Researcher: The target is the bacterial tRNA threonylcarbamoyladenosine biosynthesis protein TsaE: MEGEYLVRDASETQALGQSFAAVVTAPAMIHLQGDLGAGKTTFIQGMVRGFGTDVAVLSPTYTLVEEYTTKKGRVHHLDLYRISGPEEVESLGLRDRCGPEDIVLIEWPDRGGQAVPIPTWKVSLEYLDTGRSVSIAKTRE

The starting nanobody is: QLQLVESGGGLVQAGGSMRLSCAASRNISKYSVGWHRQAPGKQRELVAKIGRDSPLYADSVKGRFTISRDNTKNTVYLQMNSLKVEDTAVYYCAAQNLYDFTKYWGQGTQVTVSS

Modelled complex:
């Protein structure tokens, strides 16, 4: 699944997220990076559906955390865009979300500094005309 | 630290061709490399990108531009054919580490397409 992909719209972004979810197994820590509007949340919506849930996927930009029970495990979607620093990451209970059946998806991981665990996967989204370039890499360390 | 230096820009008539080069200061085999452009008053936009797999192109340049790389020379190329006035911009080389996604930028080279 590692590689670079072109997605033309939200539907294709979600489909790629669903395809990626098929190769992800708990435990997993997944960092998503990209500018505002690059499609991070849309990609995650596809992933959560791919993990196996019918619940509508919401953006946690204001709530900071959304949780989903899925066929592949408990999924935690964090959005750190609005945090003021790494100390707020501790208040979200991130360490308790990194168990053997947990999959953690973090938007804006750099906002959390060293309080955010090292990822098992990284995803980068970048504008490409009206579409996006999506890069997927597995961390080998 | 990875340094990127663009060359090959300049003035060209519409319909013409131009080849941009980007010299990297070290081996780029572990990088996704690409070209971005910024026209006056507009946001910088991705034009073409090549990693380990097939290249990706913006729709506005597909069929006209070709990105390639020579890892033995640590160099990235952009062949631009059938140039249009709307292609006028500063073109930036960029490289992104495939594993940690750290991104590096060149200083840019001006491409001006006259009618």
């Amino acid at each position: 699944m590692e590689g670079e992909y072109l997605v033309r719209d939200a539907s294709e972004t979600q489909a790629l997220g669903q395809s990626f979810a098929a190769v992800v197994t708990a435990p997993a820590m997944i960092h998503l990076q990209g500018d505002l509007g690059a499609g991070k949340t849309t990609f995650i919506q596809g992933m959560v559906r791919g993990f196996g849930t019918d619940v509508a996927v919401l953006s946690p930009t204001y709530t900071l955390v959304e949780e989903y029970t899925t066929k592949k495990g408990r999924v935690h979607h964090l959005d750190l865009y609005r945090i003021s620093g790494p100390e707020e990451v501790e208040s979200l209970g991130l360490r308790d979300r990194c168990g053997p059946e947990d999959i953690v998806l973090i938007e804006w991981p750099d906002r959390g500094g060293q309080a955010v665990p090292i990822p098992t996967w990284k995803v980068s989204l970048e504008y490409l005309d009206t579409g996006r370039s999506v890069s997927i890499a597995k961390t080998r360390e | 630290q990875l340094q990127l230096v663009e060359s090959g820009g300049g003035l060209v008539q519409a319909g013409g061709s131009m080849r941009l080069s980007c010299a990297a200061s070290r081996n780029i085999s572990k990088y996704s490399v690409g070209w971005h452009r910024q026209a006056p008053g507009k946001q910088r936009e991705l034009v073409a990108k090549i990693g380990r797999d097939s290249p990706l192109y913006a729709d506005s340049v597909k069929g006209r531009f070709t990105i390639s790389r020579d890892n033995t020379k640590n160099t990235v190329y952009l062949q631009m054919n059938s140039l249009k006035v709307e292609d006028t911009a500063v073109y930036y080389c960029a490289a992104q580490n495939l594993y940690d996604f750290t991104k590096y930028w060149g200083q840019g080279t001006q491409v001006t397409v006259s009618s």

What is the site like?

Modeller: It is mostly strands, around target Glu4 and Leu6 and from Lys122 to Thr139, mixing charged and hydrophobic side chains. All structures and outcomes here are computed, and none comes from an assay. Numbering is sequential along each chain. The starting nanobody, our first reference, has no reliable pose.

Researcher: What does Tyr99Trp in CDR3 do?

Modeller: It ranks lower. Neither aromatic residue gives a dependable pose, so contacts cannot explain why.

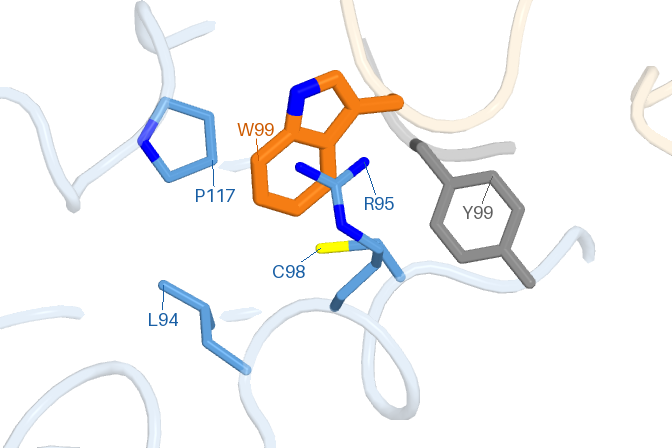
Tyr99Trp, with the old binder laid onto the new pose, shows the old side chain in gray, the new in orange, and target Leu94, Arg95, Cys98 and Pro117 in blue. The close-ups each come from a single predicted structure, whose polar contacts are dashed; the discussion ignores those that don't recur across predictions.

Researcher: And Ser32Arg+Leu56Ile+Tyr99Arg+Phe101Leu, across all three CDRs?

Modeller: Predicted binding is far stronger, and this becomes the reference. A defined pose appears: Arg32 forms a salt bridge with target Glu4, and Ile56 rests against target Leu6. Leu101 nestles among target Lys122, Ser135 and Ala137, with a backbone hydrogen bond to target Gln33, while Arg99 only grazes the surface. Charge pairing and nonpolar packing plausibly cooperate, but no single mutation can take the credit.

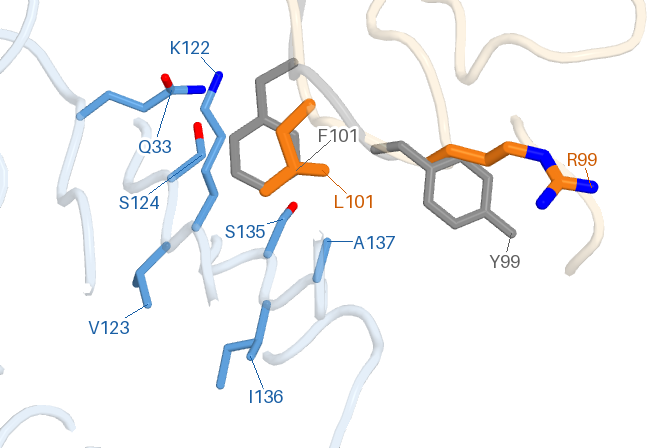
Phe101Leu+Tyr99Arg is shown with target Gln33, Lys122, Ser135 and Ala137.

Researcher: What about Pro55Leu in CDR2?

Modeller: It comes out ahead in the prediction and is carried forward. Neither residue consistently touches the target, but neighbouring Ser54 gains a hydrogen bond to target Glu4. Removing proline's backbone constraint may let the loop adjust.

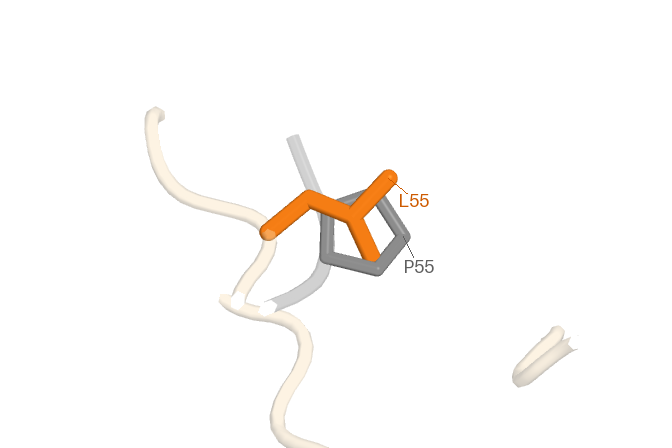
Pro55Leu is shown with no target residue close enough to draw.

Researcher: How does Arg32Ser+Ser54Thr+Leu98Lys+Leu101Phe fare?

Modeller: It ranks far lower. Lys98 gains a salt bridge to target Glu2, but Ser32 loses the one to target Glu4. Phe101 keeps the backbone hydrogen bond without leucine's packing, and Arg99 approaches the like charge of target Arg140. Any of these drawbacks could matter.

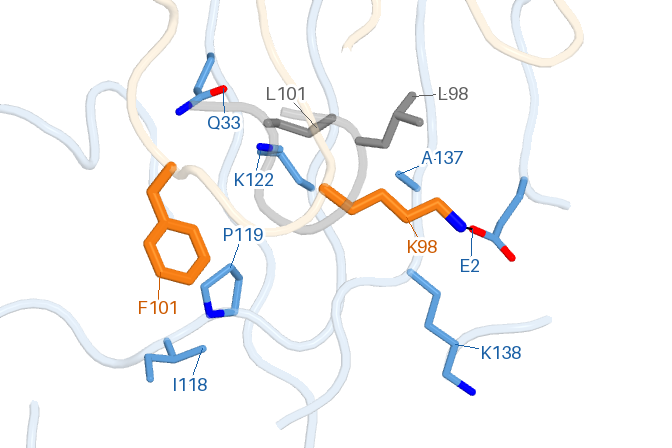
Leu101Phe+Leu98Lys is shown with target Glu2, Gln33 and Ala137, the old binder laid onto the new pose.

Researcher: And Ile56Leu+Arg99Asp+Leu101Asp+Lys103Tyr?

Modeller: This design is expected to be a much weaker binder, and its placement becomes uncertain. It removes Lys103's salt bridge to target Glu126 and Leu101's nonpolar side chain, while adding negative charge that may suit this partly acidic site poorly.

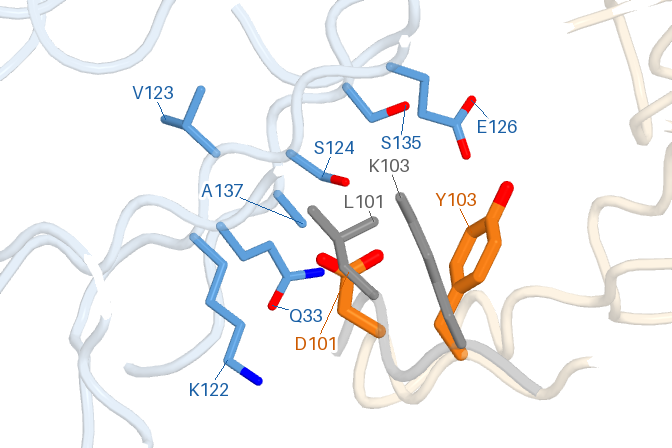
Leu101Asp+Lys103Tyr is laid onto the earlier pose beside target Lys122, Glu126 and Ala137.

Researcher: What happens with Lys49Tyr+Ser54Tyr+Ile56Leu+Asp100Glu?

Modeller: Predicted binding is far weaker, with no trustworthy pose. In the reference, Lys49 pairs with target Glu4 and Glu126, Ser54 hydrogen-bonds to that same Glu4, and Asp100 has a backbone hydrogen bond to target Lys122. Bulky, neutral tyrosines may disrupt this polar network, though their effect is not isolated.

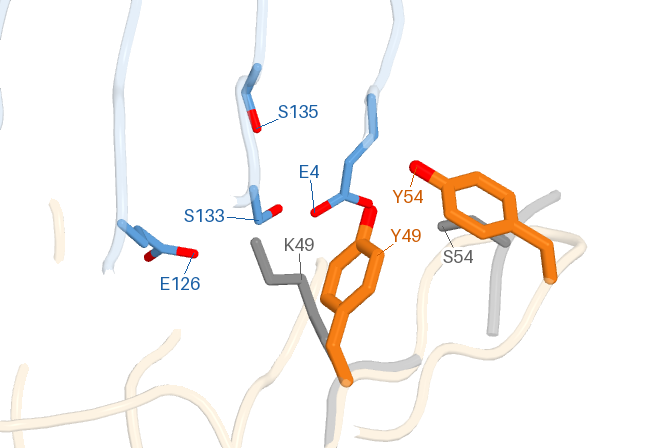
Lys49Tyr+Ser54Tyr is laid onto the earlier pose beside target Glu4 and Glu126.

Researcher: What about Ile56Tyr alone, in CDR2?

Modeller: It falls far behind in the prediction. Isoleucine lies against target Glu4 and Leu6, whereas tyrosine meets target Leu128. Framework packing against target Tyr127 and Thr130 is also lost in part, suggesting that the larger ring displaces the binder.

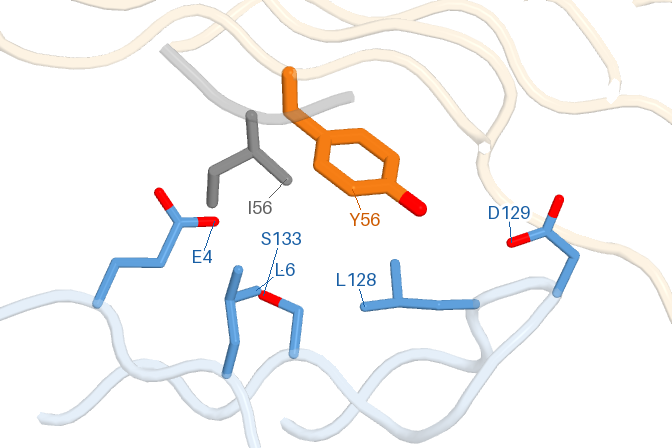
Ile56Tyr is shown with target Glu4, Leu6 and Leu128.

Researcher: And nearby Ala58His?

Modeller: It ranks much lower and has no settled pose. Alanine only brushes target Leu128 and Asp129, so there may be too little room for a ring.

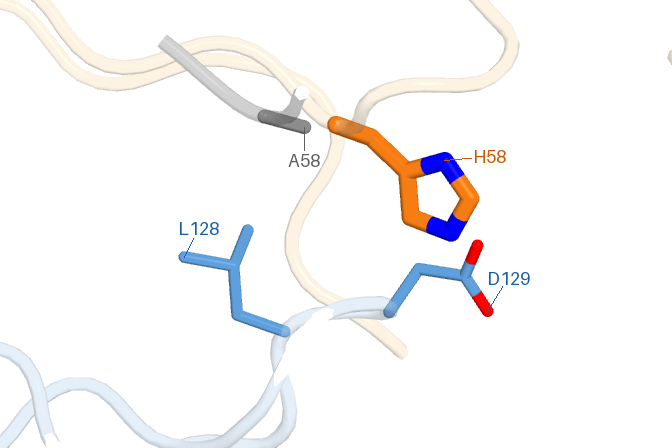
Ala58His is shown with target Leu128 and Asp129.

Researcher: How about Arg32Tyr+Ala58Ile+Leu98Phe+Arg99Ser?

Modeller: A far weaker binder is expected, without a reliable placement. Positions 58, 98 and 99 make only glancing contacts in the reference. Losing Arg32's attraction to target Glu4 is a plausible cause, as is crowding at 58.

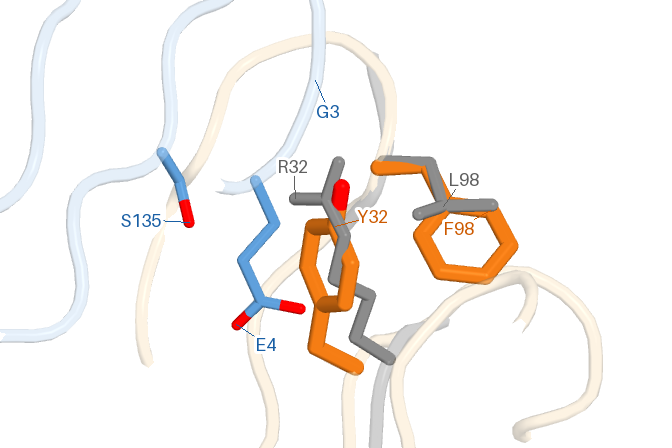
Arg32Tyr+Leu98Phe is shown with target Gly3, Glu4 and Ser135.

Researcher: What does Leu101Lys do in CDR3?

Modeller: Predicted binding is much weaker, and the pose becomes uncertain. Leucine fits against target Lys122, Val123, Ser135 and Ala137. Lysine would probably bring a partly buried positive charge close to the target's own lysine.

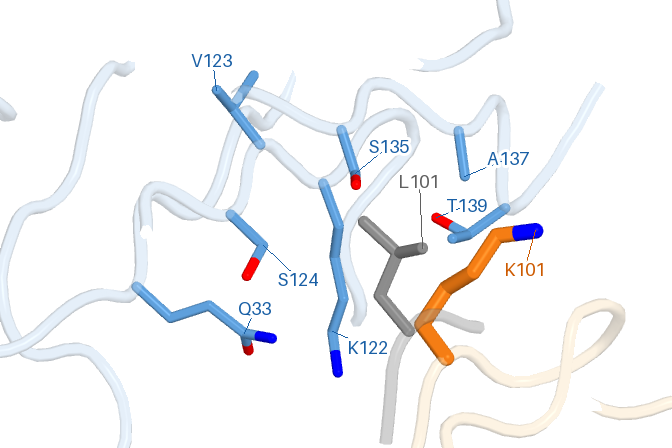
Leu101Lys is laid onto the earlier pose beside target Lys122, Val123 and Ala137.

Researcher: And Lys49Asn+Ser54Arg+Ala58Ile+Arg99Trp?

Modeller: It ranks far below the reference, with no clear pose. Asparagine cannot reproduce Lys49's salt bridges, and positions 54 and 58 both grow close to the target. Their separate effects cannot be untangled.

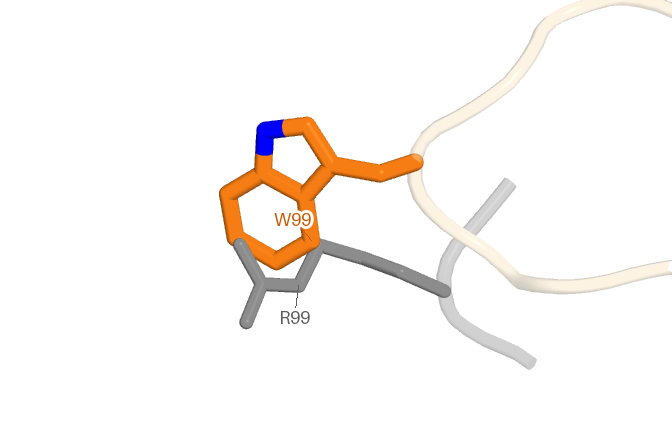
Arg99Trp is laid onto the earlier pose, with no target residue close enough to draw.

Researcher: How does Ile56His compare?

Modeller: It comes out far behind in the prediction. Like tyrosine, histidine leaves target Glu4 and Leu6 for target Leu128. Binder His36 gains a hydrogen bond to target Glu126, but framework Gln43, Glu45 and Leu46 lose their hold on target Tyr127. Rings at 56 seem to shift the wider interface.

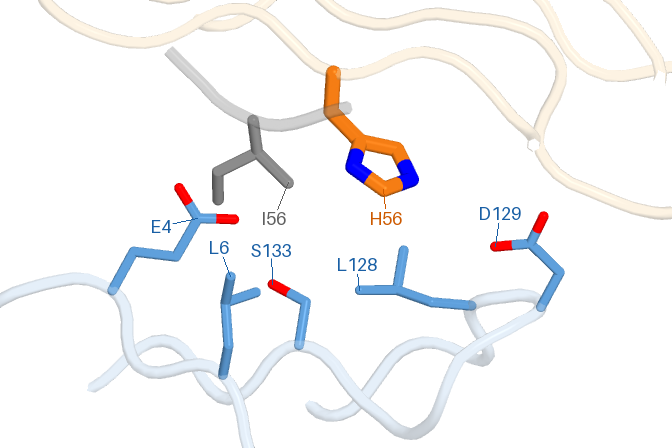
Ile56His is shown with target Glu4, Leu6 and Leu128.

Researcher: And Leu101His?

Modeller: It ranks much lower and cannot be placed with confidence. A flat, polar ring probably substitutes poorly for leucine against target Val123 and Ala137.

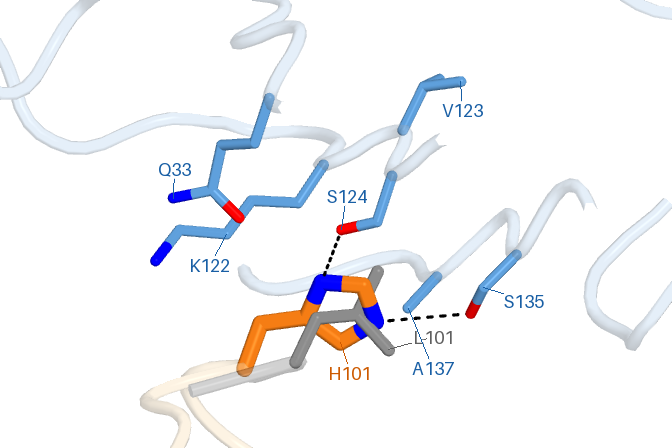
Leu101His is shown with target Lys122, Val123 and Ala137.

Researcher: What about Arg32Ser+Ser54Thr+Gln96Arg+Leu101Phe?

Modeller: Predicted binding is far weaker, and no dependable pose emerges. Besides removing Arg32's salt bridge and replacing Leu101, it changes Gln96, which hydrogen-bonds to target Ser124. The blame cannot be assigned to one mutation.

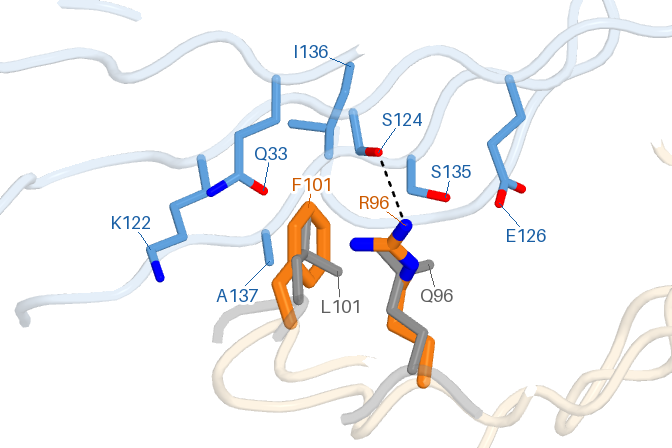
Leu101Phe+Gln96Arg is shown with target Lys122, Ser124 and Ser135.

Researcher: And Leu101Asp by itself?

Modeller: It is expected to be a much weaker binder. Aspartate keeps the backbone hydrogen bond to target Gln33 but moves against target His31, Pro109 and Asp110. New polar contacts, including a salt bridge from binder Arg44 to target Asp35, apparently cannot compensate for leucine's lost packing.

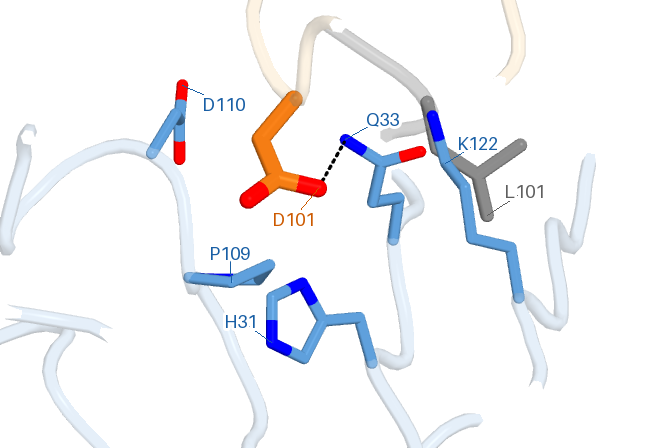
Leu101Asp is shown with target His31, Gln33, Pro109 and Asp110, the old binder laid onto the new pose.

Researcher: What does Ser54Thr do alone, in CDR2?

Modeller: It ranks higher and becomes the reference. Threonine gives up serine's hydrogen bond and only skims target Glu4, while binder Gln96 switches its hydrogen bond from target Ser124 to Ser135. These contacts do not clearly explain the gain. The result does suggest that the earlier combinations containing Ser54Thr suffer from their other mutations.

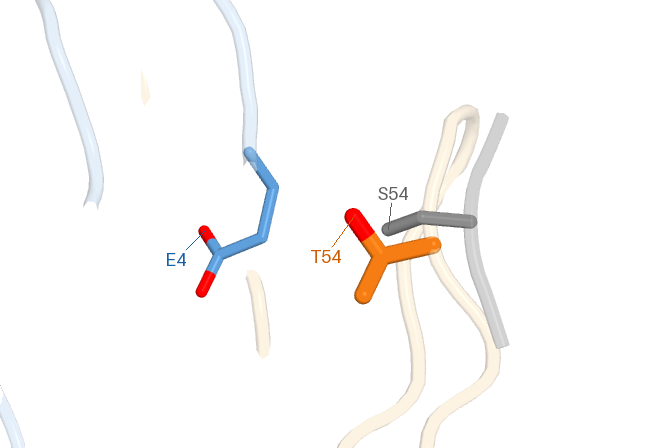
Ser54Thr is shown with target Glu4.

Researcher: And Arg32Asn+Asp53Gln+Thr54Tyr+Ala58Leu?

Modeller: It falls far behind in the prediction, with an unresolved pose. Asp53 has no lasting target contact to lose. Removing the charge at 32 and adding bulk at 54 and 58 are likelier causes, though none is isolated.

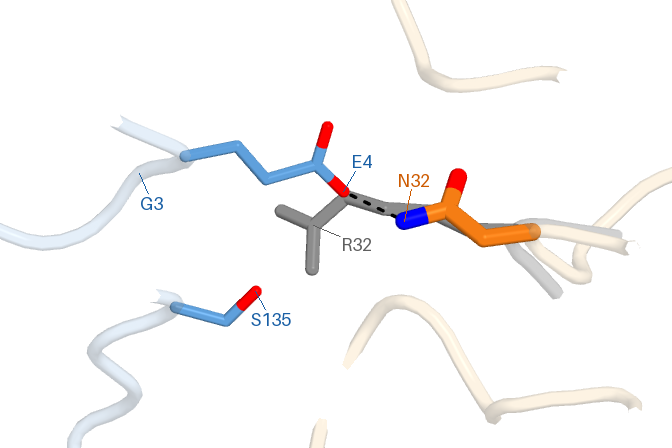
Arg32Asn is shown with target Gly3, Glu4 and Ser135.

Researcher: Which design is best overall?

Modeller: The one carrying Ser32Arg+Ser54Thr+Pro55Leu+Leu56Ile+Tyr99Arg+Phe101Leu ranks far above the start and has a confidently predicted interface. Its sequence is: QLQLVESGGGLVQAGGSMRLSCAASRNISKYRVGWHRQAPGKQRELVAKIGRDTLIYADSVKGRFTISRDNTKNTVYLQMNSLKVEDTAVYYCAAQNLRDLTKYWGQGTQVTVSS

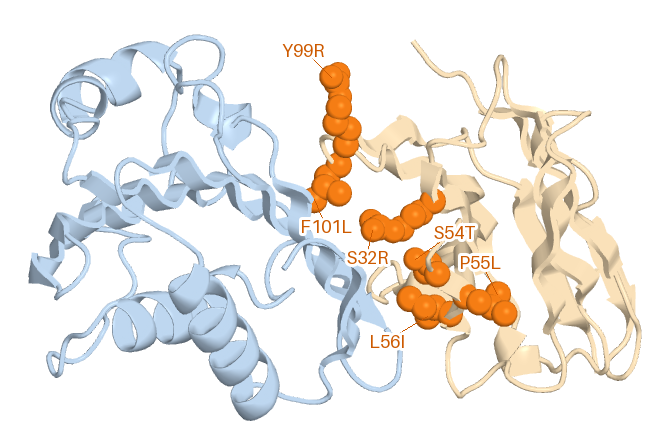
The whole complex shows the target in pale blue and the binder in pale orange, with side chains that differ from the start as orange spheres.

Researcher: What does this target want from a binder?

Modeller: The predictions favor branched aliphatic side chains at binder positions 56 and 101: isoleucine against target Glu4 and Leu6, and leucine against target Lys122, Val123, Ser135 and Ala137. They also favor keeping Arg32, Lys49 and Lys103 opposite the acidic patch of target Glu4 and Glu126, although that evidence comes from combined mutations. Leu55 and Thr54 each help, perhaps indirectly.

The favored pose also uses the framework. Binder Gln43, Glu45 and Leu46 hold target Tyr127, while Asp59 and Ser60 engage the target loop at Asp129 and Thr130. In CDR3, Gln96 and Asp100 add hydrogen bonds.

The predictions disfavor rings at 56, charged residues or histidine at 101, and probably anything much larger than alanine at 58.